Learning what a bacterial HEPN-domain protein asks of a designed binder

The target is an Apea-like HEPN domain-containing protein from bacteria.

Target sequence: MEERLNNLASEVFRIFARFEYALKAAGFHTGNGDAKPDWQKFAQSLSQTFENPSDAEFRTAVKYILEHPPKKQVIDGGNLSWSDAPPATNLQSDRVLTYVRRVRNNLFHGGKFNGRWFEPERSELLLKHSLTILIVCLQNSDEVRMAFDSE

Starting design, a 66-residue minibinder: HKLTLAEKFAQDNGMTLEEALKYFQKLQKSAKKEIADGDKDEDVIGDLNLSNFMVAQLKQLLKEQQ

Co-folded model of the target and the binder:
Amino acid sequence: MEERLNNLASEVFRIFARFEYALKAAGFHTGNGDAKPDWQKFAQSLSQTFENPSDAEFRTAVKYILEHPPKKQVIDGGNLSWSDAPPATNLQSDRVLTYVRRVRNNLFHGGKFNGRWFEPERSELLLKHSLTILIVCLQNSDEVRMAFDSE
Amino acid sequence: HKLTLAEKFAQDNGMTLEEALKYFQKLQKSAKKEIADGDKDEDVIGDLNLSNFMVAQLKQLLKEQQ
């Protein structure tokens, strides 16, 4: 279990790094200078995909993420803390993709990686479903997929 | 044999442990700067936590090699 979780976590981290590069390369970026990926603009481009999920595996992944929402990391009084605050959005794609980013962000919660996974069965499902969602996003965005595959 | 997460990252990216440490120290410095500039984006906070964990693990691994 633990080695499988470590492999999934490494895969998620690697896929996210490549995805964020692909977003910027495909024009989904914000700011000047050091461009940041624009996940909100990307999510908006996929609104229909998430409102009308046709694939059963994708529907299952979206349902799981929505039913088991990852907590938000916040800085409170100079310290790391946790919030149950849902994403501030009315768009299902933006909500789901924010939760998927939280899965990546929460992988390295301090102390939790000192050789033991917190809630390993839930963590495995969050990681697997996040990968499913990201793959479907690539399948539904030619420009991002092309940039993702070119690396 | 079971690799730590930091060792797996270095291996998957063709990095030595020293190169991986420098990579995450750069990420850590960038995330700290954005937060100090008032950016409270949860993704920037996530980058800080990721880099803090990886820097700590890599420093320990490099210490154990000596």

Every structure and every outcome described here is a computed prediction; none of it has been measured in an assay.

Problem: The starting design is the first incumbent. Trial 1 makes the change Phe9Trp/Gln25Glu. Position 9 is in the binder's first helix, where one aromatic ring replaces another; position 25 is in the second helix, where a neutral side chain becomes negative. How does the pair compare with the incumbent?

Solution: Predicted affinity stays about level, and the incumbent is kept. Phe9 rests against the target's Phe13, and Trp9 does the same. Neither Gln25 nor Glu25 holds a lasting contact with the target. Met54 of the binder loses its contact with the target's Phe108, at no visible cost. A likely reason for the tie is that a larger aromatic ring can still meet an aromatic partner.

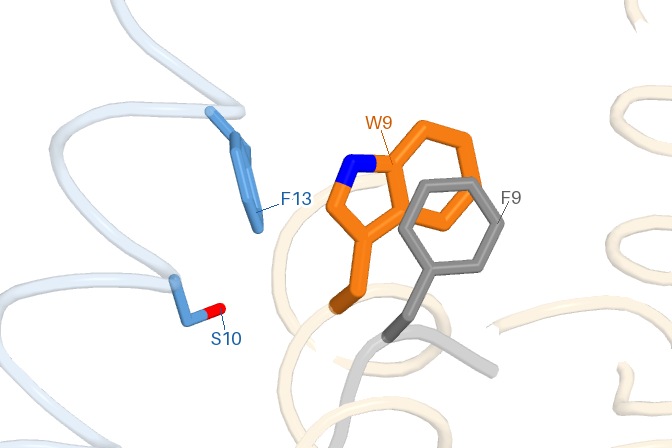
Close-up of Phe9Trp, with the old side chain in gray, the new one in orange, and the target's Ser10 and Phe13 in blue. These views use one predicted model apiece and draw its polar contacts as dashes; the discussion ignores those that don't recur across predictions.

Problem: Trial 2 makes the change Phe24Leu/Gly46Leu on the same incumbent. Position 24 is in the second helix and gives up an aromatic ring; position 46 is in the third helix and goes from no side chain to a greasy one. Does the complex gain?

Solution: The double change is a poorer predicted binder, so the incumbent stays. Phe24 had been touching the target's Phe13, while Gly46 only brushed the target's Gln73 and Asn105. The variant's placement is too uncertain for its new contacts to be read. One plausible reason is that leucine offers nothing polar to the polar residues near position 46, but the loss of Phe24's ring may matter as well.

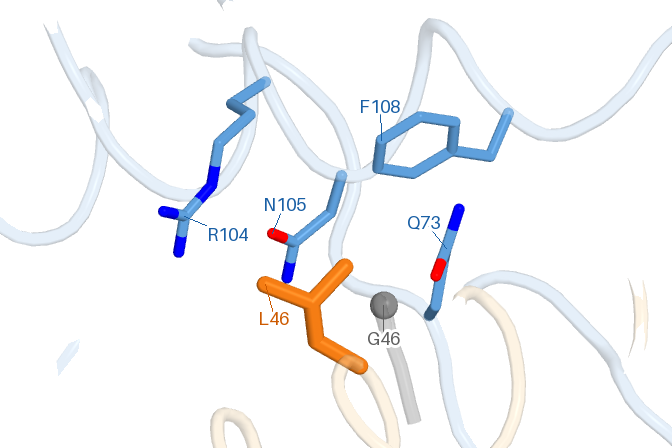
Close-up of Gly46Leu, with the target's Gln73, Arg104, Asn105 and Phe108 drawn.

Problem: Trial 3 makes the change Asp43Ser/Gln57Leu, both in the third helix. The first replaces a negative side chain with a small neutral one; the second replaces a polar side chain with a greasy one. What happens to the incumbent's standing?

Solution: The incumbent keeps its place, because the variant comes out behind in the prediction. Asp43 had formed a salt bridge with the target's Arg101 and a hydrogen bond to its Asn105. Gln57 had only grazed the target's Phe113. The variant's pose is again too uncertain to interpret. The loss of negative charge opposite Arg101 is the likelier cause, though the two changes are not separated.

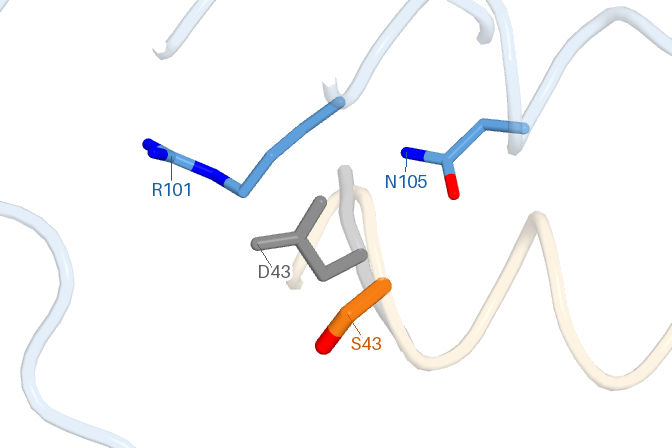
Close-up of Asp43Ser, with the target's Arg101 and Asn105 drawn.

Problem: Trial 4 makes the change Lys8Arg/Ile45Leu. Position 8, in the first helix, keeps its positive charge; position 45, in the third, swaps one greasy side chain for another of the same size. Is either substitution felt?

Solution: Hardly, since the prediction puts the variant level with the incumbent, which is retained. Lys8 had touched the target's Ser10; Arg8 still does and adds a hydrogen bond to the target's Asn7. Ile45 had sat against the target's Gln73, Val74 and Ile75, and Leu45 keeps all three while reaching Leu80. Conserving charge at one position and greasiness at the other probably explains the small effect.

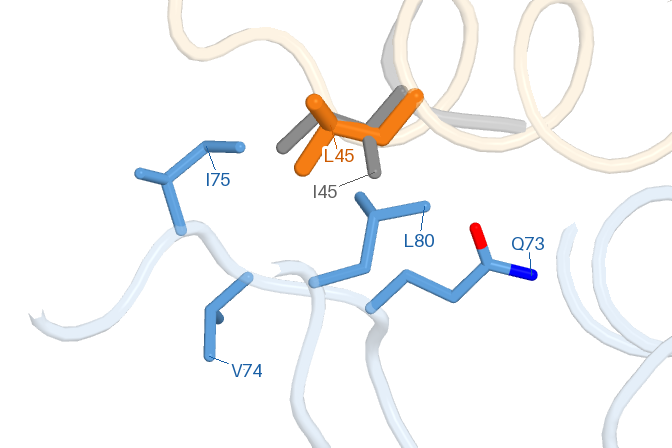
Close-up of Ile45Leu, with the target's Gln73, Val74, Ile75 and Leu80 drawn.

Problem: Trial 5 makes the change Phe9Ala/Glu42Asn. In the first helix an aromatic ring shrinks to a methyl group; in the third a negative side chain becomes a shorter neutral amide. Can the incumbent's affinity survive both?

Solution: In the prediction it does, with no clear difference either way, and the incumbent remains. Ala9 loses the target's Phe13 and only skims Ser10. Glu42 had a salt bridge with the target's Arg102 and lay against Lys72. Asn42 gives up the salt bridge but keeps Lys72, and it gains hydrogen bonds to the target's Asn105 and to the backbone of its Gln73. These new polar contacts may offset what is lost.

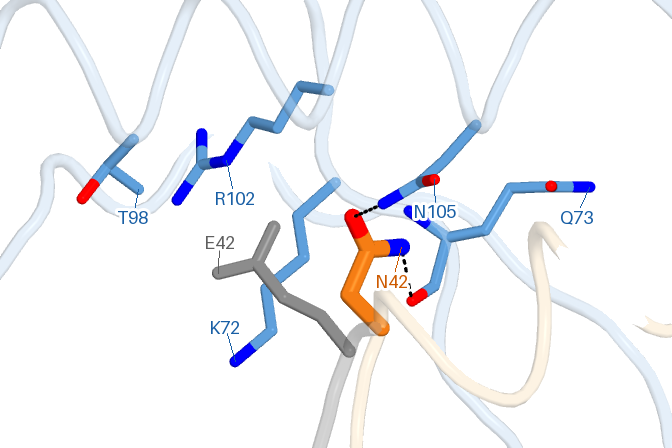
Close-up of Glu42Asn, with the target's Lys72, Gln73, Thr98, Arg102 and Asn105 drawn.

Problem: Trial 6 makes the change Gly46His/Leu62Ile, both in the third helix. Position 46 gains a ring that is both aromatic and polar; position 62 trades one greasy side chain for another. Where does this leave the incumbent?

Solution: It is replaced. Predicted affinity rises by a large margin, and both changes are carried forward. Where Gly46 merely brushed the target, His46 forms hydrogen bonds to the target's Arg104 and Asn105 and lies against both, as well as against Phe108. Position 62 has no lasting target contact before or after. Histidine can bond and pack at once, which probably accounts for much of the gain, though no variant tests it alone. Lys8 also shifts, now bonding to the target's Ser10 but sitting close to the like-charged Arg14.

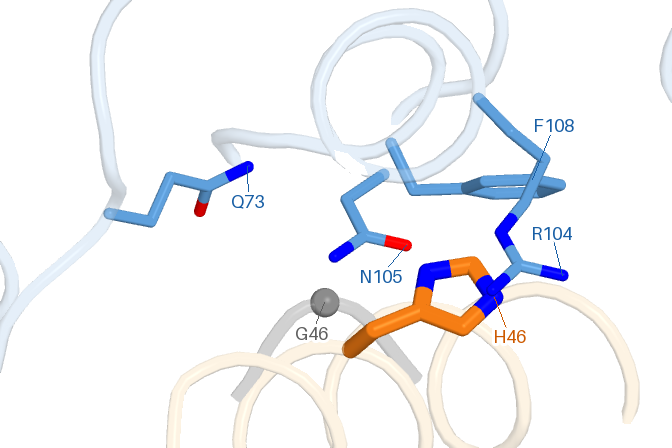
Close-up of Gly46His, with the target's Gln73, Arg104, Asn105 and Phe108 drawn.

Problem: Trial 7 makes the change Phe9Trp/Lys22Glu on the new incumbent. The ring swap in the first helix returns, this time beside a charge reversal in the second helix. Does the outcome of trial 1 repeat?

Solution: No; the variant is a far poorer predicted binder and is set aside. Yet Trp9 still meets the target's Phe13, and position 22 has no lasting target contact with either residue. Elsewhere, Asp43 no longer lies against the target's Arg101, and Phe53 loses the target's Lys112. These contacts do not explain so large a fall, and the two changes cannot be told apart.

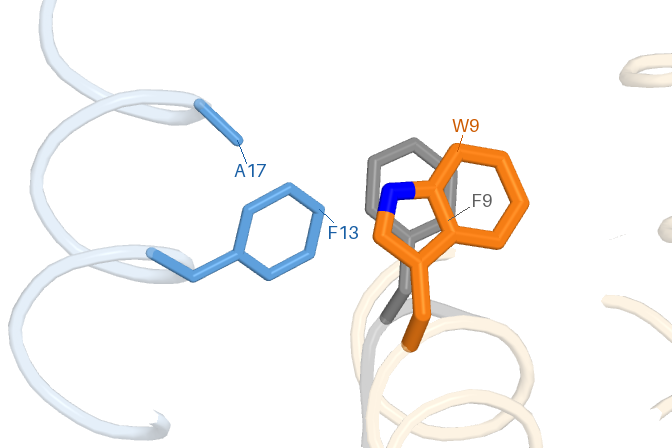
Close-up of Phe9Trp on the newer incumbent, with the target's Phe13 and Ala17 drawn.

Problem: Trial 8 makes the change Glu42Gln/Ile45Val in the third helix. The first removes a charge at nearly constant size; the second trims a greasy side chain by one carbon. How much do such modest substitutions matter?

Solution: A great deal, it seems: the pair is predicted to destabilize the complex strongly, and the incumbent stands. Glu42 had paired with the target's Arg102, and Ile45 had covered Gln73, Val74 and Ile75 on the target. The variant has no dependable pose to compare. Losing the charge opposite Arg102 is a reasonable suspect, but the trimmed side chain at 45 may share the blame.

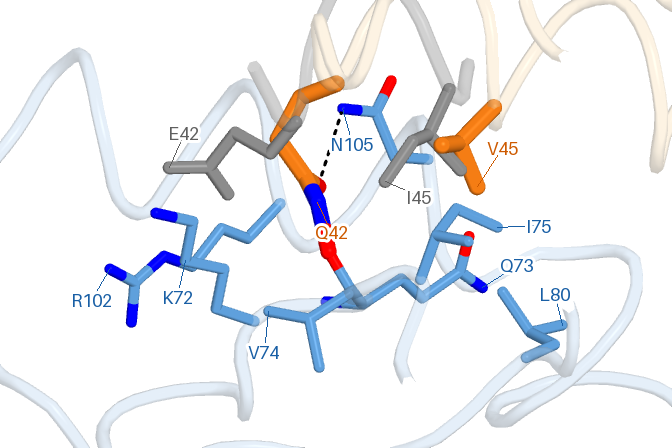
Close-up of Glu42Gln and Ile45Val, with the target's Lys72, Gln73, Val74, Ile75, Leu80, Arg102 and Asn105 drawn.

Problem: Trial 9 makes the change Lys8Leu/Gln65Arg. A positive side chain in the first helix becomes greasy, and a neutral one near the end of the third becomes positive. Does the incumbent hold?

Solution: It gives way, as the variant comes out plainly ahead in the prediction, and both changes are kept. Lys8 had a hydrogen bond to the target's Ser10 but crowded the target's Arg14, which is also positive. Leu8 gives up the bond and lies against Arg14 without the repulsion, which is the probable benefit. Position 65 has no lasting target contact in either form, so its share is unknown.

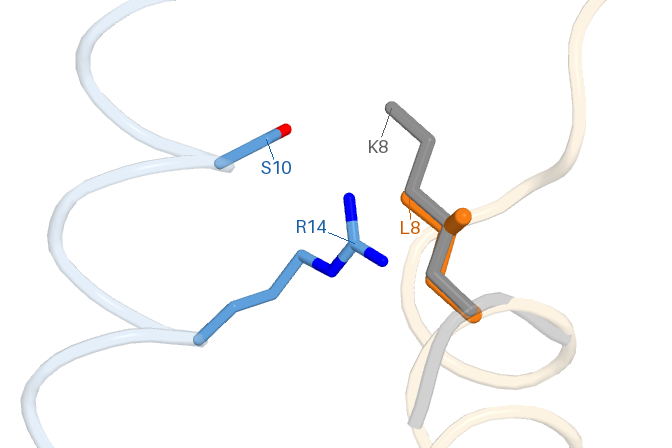
Close-up of Lys8Leu, with the target's Ser10 and Arg14 drawn.

Problem: Trial 10 makes the change Glu42Pro/Leu50Gln on this newest incumbent. Both positions are in the third helix: one receives a rigid residue that fits poorly inside helices, the other a polar side chain in place of a greasy one. What does the prediction say?

Solution: Predicted affinity falls sharply, and the incumbent is unchanged. Glu42 had its salt bridge with the target's Arg102, while Leu50 was set against the target's Phe13 and Phe108. No reliable pose is available for the variant. Proline's tendency to disrupt helices and glutamine's polarity beside two aromatic rings are both credible causes, and nothing here separates them.

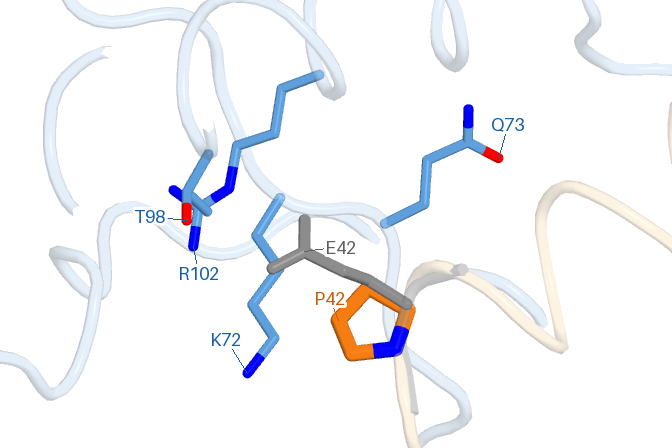
Close-up of Glu42Pro, with the variant laid onto the earlier design's pose and the target's Lys72, Gln73, Thr98 and Arg102 drawn.

Problem: Trial 11 makes the change Ile45Trp/His46Met, two neighbors in the third helix. One becomes much larger and aromatic; the other loses its polar ring for a flexible, greasy chain. Is this an improvement?

Solution: Far from it: the variant is a much poorer predicted binder, and the incumbent continues. Trp45 touches only the target's Ile75, losing Gln73 and Val74. Met46 lies against the target's Arg101, Arg102 and Asn105 but has none of the hydrogen bonds His46 made to Arg104 and Asn105. New polar contacts from Asp47 and Asn49 do not rescue it. Tryptophan's bulk probably fits poorly at 45, with the lost polarity at 46 a second candidate.

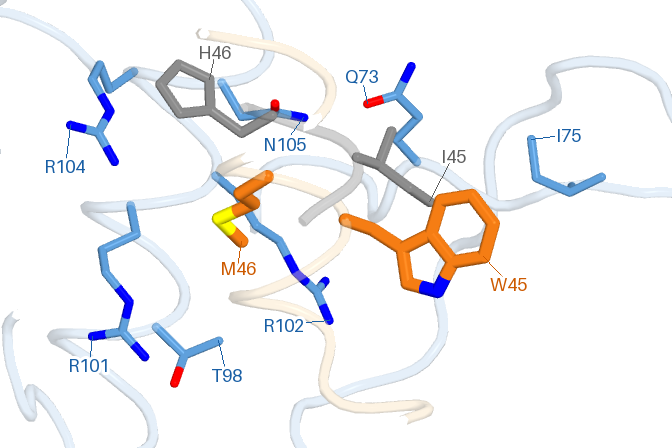
Close-up of His46Met and Ile45Trp, with the target's Gln73, Ile75, Thr98, Arg101, Arg102, Arg104 and Asn105 drawn.

Problem: Trial 12 makes the change Glu34Thr/Asp47Asn. Position 34, in the second helix, and position 47, in the third, both lose a negative charge. Does the complex notice?

Solution: Barely, for the prediction shows no real difference, and the incumbent is retained. Glu34 had a salt bridge with the target's Lys36, and Asp47 grazed the same lysine; neither replacement keeps a lasting contact. Some contacts of Asp43 and Asn49 also disappear. The level result suggests that pairing with Lys36 adds little to the predicted affinity.

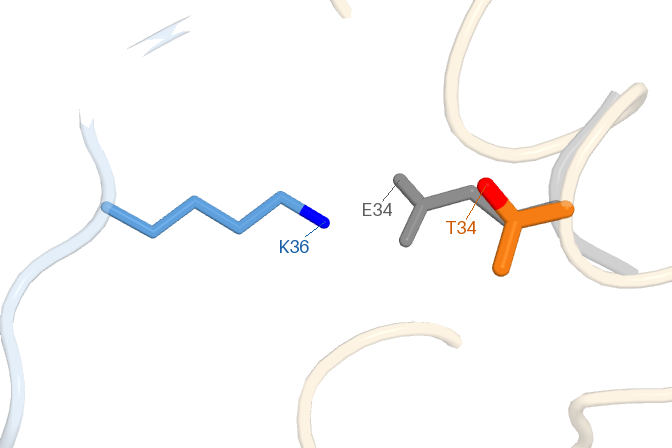
Close-up of Glu34Thr, with the target's Lys36 drawn.

Problem: Trial 13 makes the change Glu42Asp/Leu50Trp in the third helix. The first keeps the negative charge on a shorter side chain; the second puts a large aromatic ring where leucine was. Which design leads?

Solution: The incumbent, by a wide margin in the prediction. Asp42 still touches the target's Lys72 and bonds to Asn105, but it loses Arg102. Trp50 keeps the target's Phe13 and Phe108 and adds Ala17. Meanwhile Leu5 loses Phe108 and Phe113, and Phe9 loses Phe13. The larger ring may be crowding its neighbors, though the shorter acid could also contribute.

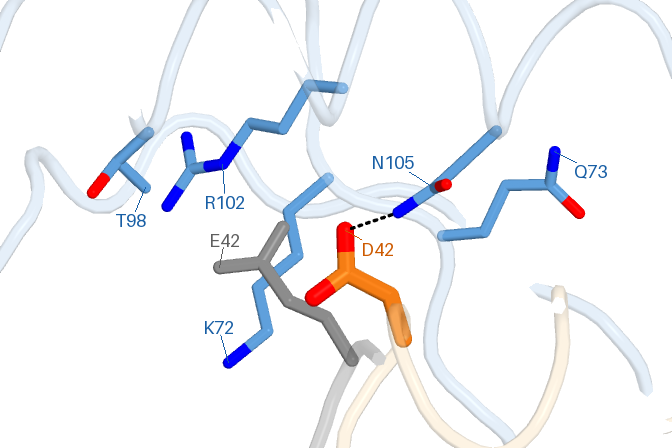
Close-up of Glu42Asp, with the target's Lys72, Gln73, Thr98, Arg102 and Asn105 drawn.

Problem: Trial 14 makes the change Leu5Trp/Asp43Thr. The first helix gains a bulky aromatic residue, and the third loses a negative charge. Does one offset the other?

Solution: Not in the prediction, where the variant falls far behind and the incumbent is kept. Leu5 had touched the target's Ser10, Phe13, Phe108 and Phe113. Trp5 loses Phe113 but gains Ala9, Leu107 and a hydrogen bond to Ser10. Thr43 keeps no lasting contact, so the salt bridge to the target's Arg101 is gone. That missing charge is the likelier reason, since position 5 gains contacts overall.

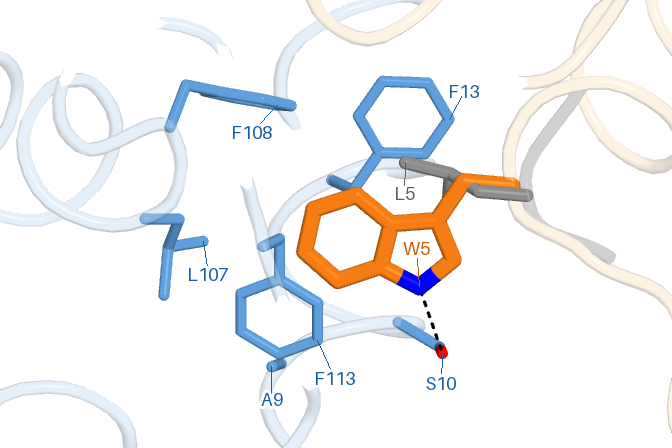
Close-up of Leu5Trp, with the target's Ala9, Ser10, Phe13, Leu107, Phe108 and Phe113 drawn.

Problem: Trial 15 makes the change Lys26Arg/His46Phe. Position 26, in the second helix, keeps its positive charge; position 46, in the third, keeps an aromatic ring but loses its polarity. Is the ring enough?

Solution: The variant is a poorer predicted binder, and the incumbent remains. Phe46 still lies against the target's Arg104, Asn105 and Phe108, but the hydrogen bonds to Arg104 and Asn105 are gone. Arg26 also loses the salt bridge Lys26 made with the target's Asp34. The drop fits a need for polarity at 46, with the change at 26 a possible contributor.

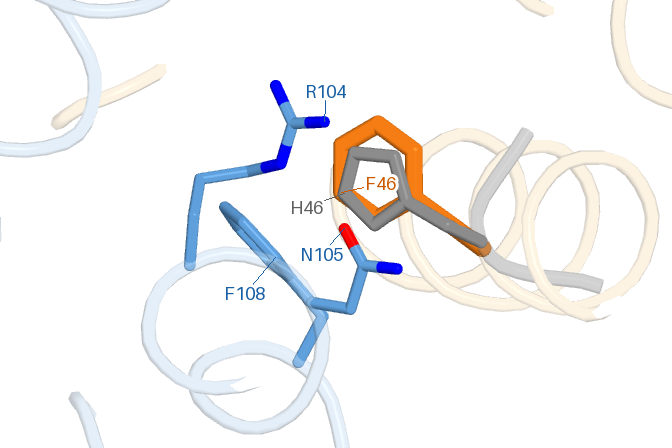
Close-up of His46Phe, with the target's Arg104, Asn105 and Phe108 drawn.

Problem: Trial 16 makes the change Leu5Ile/Met54Ile, in the first and third helices. Both positions stay greasy and take on a side chain branched close to the backbone. Is greasiness all that counts?

Solution: Apparently not, because predicted affinity drops steeply and the incumbent stands. Ile5 keeps the target's Ser10, Phe13 and Phe113 but loses Phe108. Ile54 no longer reaches the target's Phe13, which Met54 had touched. Side-chain shape is the probable issue, although the two positions are not tested apart.

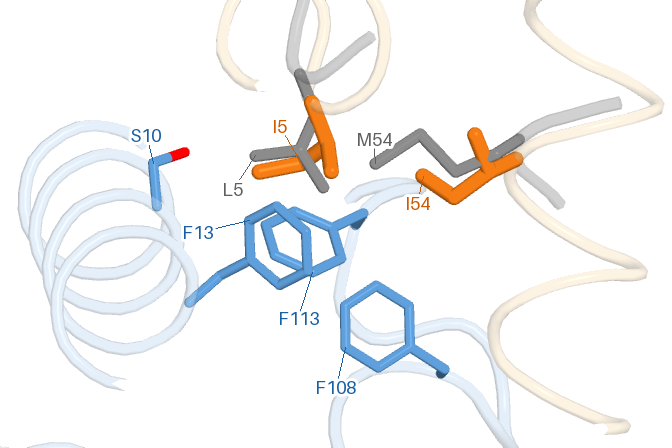
Close-up of Leu5Ile and Met54Ile, with the target's Ser10, Phe13, Phe108 and Phe113 drawn.

Problem: Trial 17 makes the change His46Gly/Leu50Ala. Both third-helix positions shrink, and position 46 returns to its starting residue. What is the cost?

Solution: The variant comes out behind in the prediction, so His46 and Leu50 stay. Gly46 only brushes the target's Asn105, without histidine's hydrogen bonds. Ala50 still meets the target's Phe108 but no longer Phe13. Phe24 and Phe9 pick up contacts with the target's Phe13 and Ala17, evidently not enough to compensate. Lost side-chain surface at both positions is the simplest explanation.

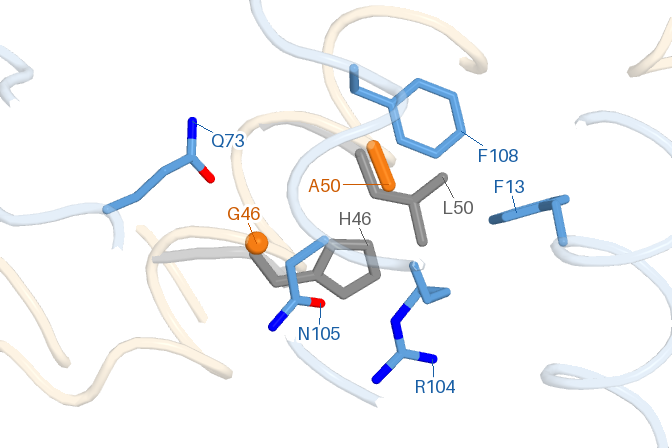
Close-up of His46Gly and Leu50Ala, with the target's Phe13, Gln73, Arg104, Asn105 and Phe108 drawn.

Problem: Trial 18 makes the change Asn13Tyr/Asp43Gln. The first helix gains an aromatic side chain, and the third exchanges an acid for a longer, neutral amide. Can a neutral polar group serve at 43?

Solution: The prediction gives no support for it: the complex is strongly destabilized, and the incumbent is kept. Gln43 only skims the target's Glu20 and Arg104, losing both the salt bridge to Arg101 and the hydrogen bond to Asn105. Tyr13 makes just passing contact with the target's Ala17 and Arg18. The absent negative charge at 43 is the likely main fault, with Tyr13's effect unresolved.

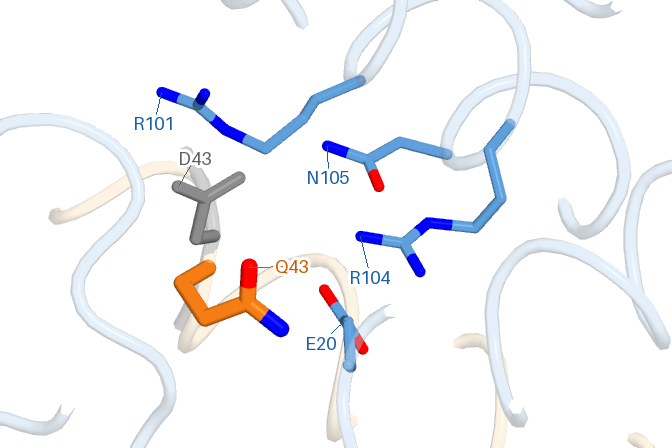
Close-up of Asp43Gln, with the target's Glu20, Arg101, Arg104 and Asn105 drawn.

Problem: Trial 19 makes the change Asp43Glu/Leu50Met, again in the third helix. One acid replaces another with a longer reach, and one greasy side chain replaces another. Does the incumbent yield?

Solution: It does not, but neither does it pull ahead: the two are predicted to bind about equally well, and the incumbent is retained. Glu43 keeps the salt bridge to the target's Arg101 and the hydrogen bond to Asn105, and adds a salt bridge to Arg104. Met50 still touches the target's Phe13 and Phe108. Preserving charge at 43 and greasiness at 50 probably explains the tie.

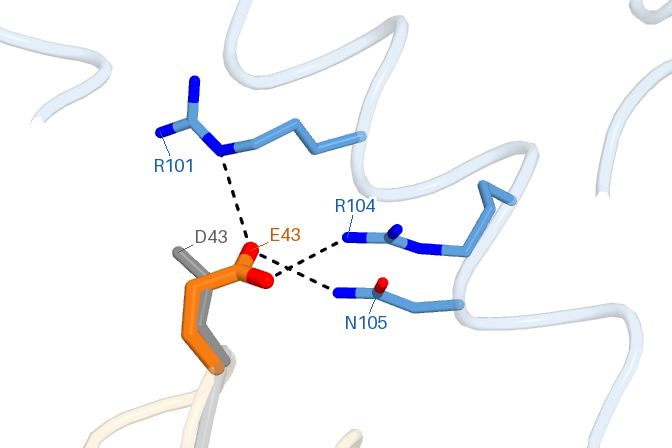
Close-up of Asp43Glu, with the target's Arg101, Arg104 and Asn105 drawn.

The overall best design is therefore the one from trial 9, which carries Lys8Leu, Gly46His, Leu62Ile and Gln65Arg and is predicted to bind far better than the starting design.

Final design: HKLTLAELFAQDNGMTLEEALKYFQKLQKSAKKEIADGDKDEDVIHDLNLSNFMVAQLKQLIKERQ

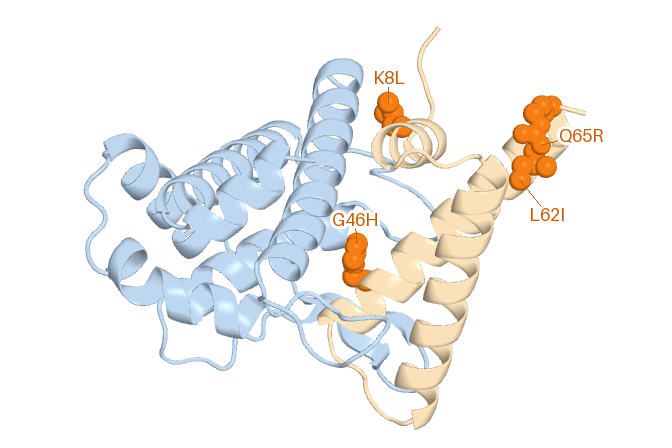
The whole final complex, with the target in pale blue, the binder in pale orange, and the side chains that differ from the start as orange spheres.

What does this target want from a binder? The predictions favor a third helix that answers the target's arginines. Position 43 should be acidic: aspartate and glutamate both hold up opposite Arg101, while variants with serine, threonine or glutamine there all fall, each alongside another change. Position 42 favors glutamate, which pairs with Arg102. Asparagine held level in the starting design, but variants with glutamine, proline or aspartate there fell far behind, always with a second change present. Position 46 favors histidine, which both packs and hydrogen-bonds near Arg104 and Asn105; variants with glycine, methionine or phenylalanine in its place did worse, again in company.

Around the target's Phe13, Phe108 and Phe113, the predictions favor greasy side chains of suitable shape: leucine at 5, leucine or methionine at 50, and methionine at 54. Position 45 suits isoleucine or leucine against the target's Val74 and Ile75, and tryptophan there looks too bulky. Position 8 does best with leucine, away from a positive charge facing Arg14. The contact with Lys36 through position 34 seems dispensable, and position 9 remains unsettled, since tryptophan tied once and fell once.

What to avoid, then, is neutralizing position 43, stripping the polarity from 46, or placing proline at 42 or a polar side chain at 50, with the caution that most of these changes were tried only in pairs.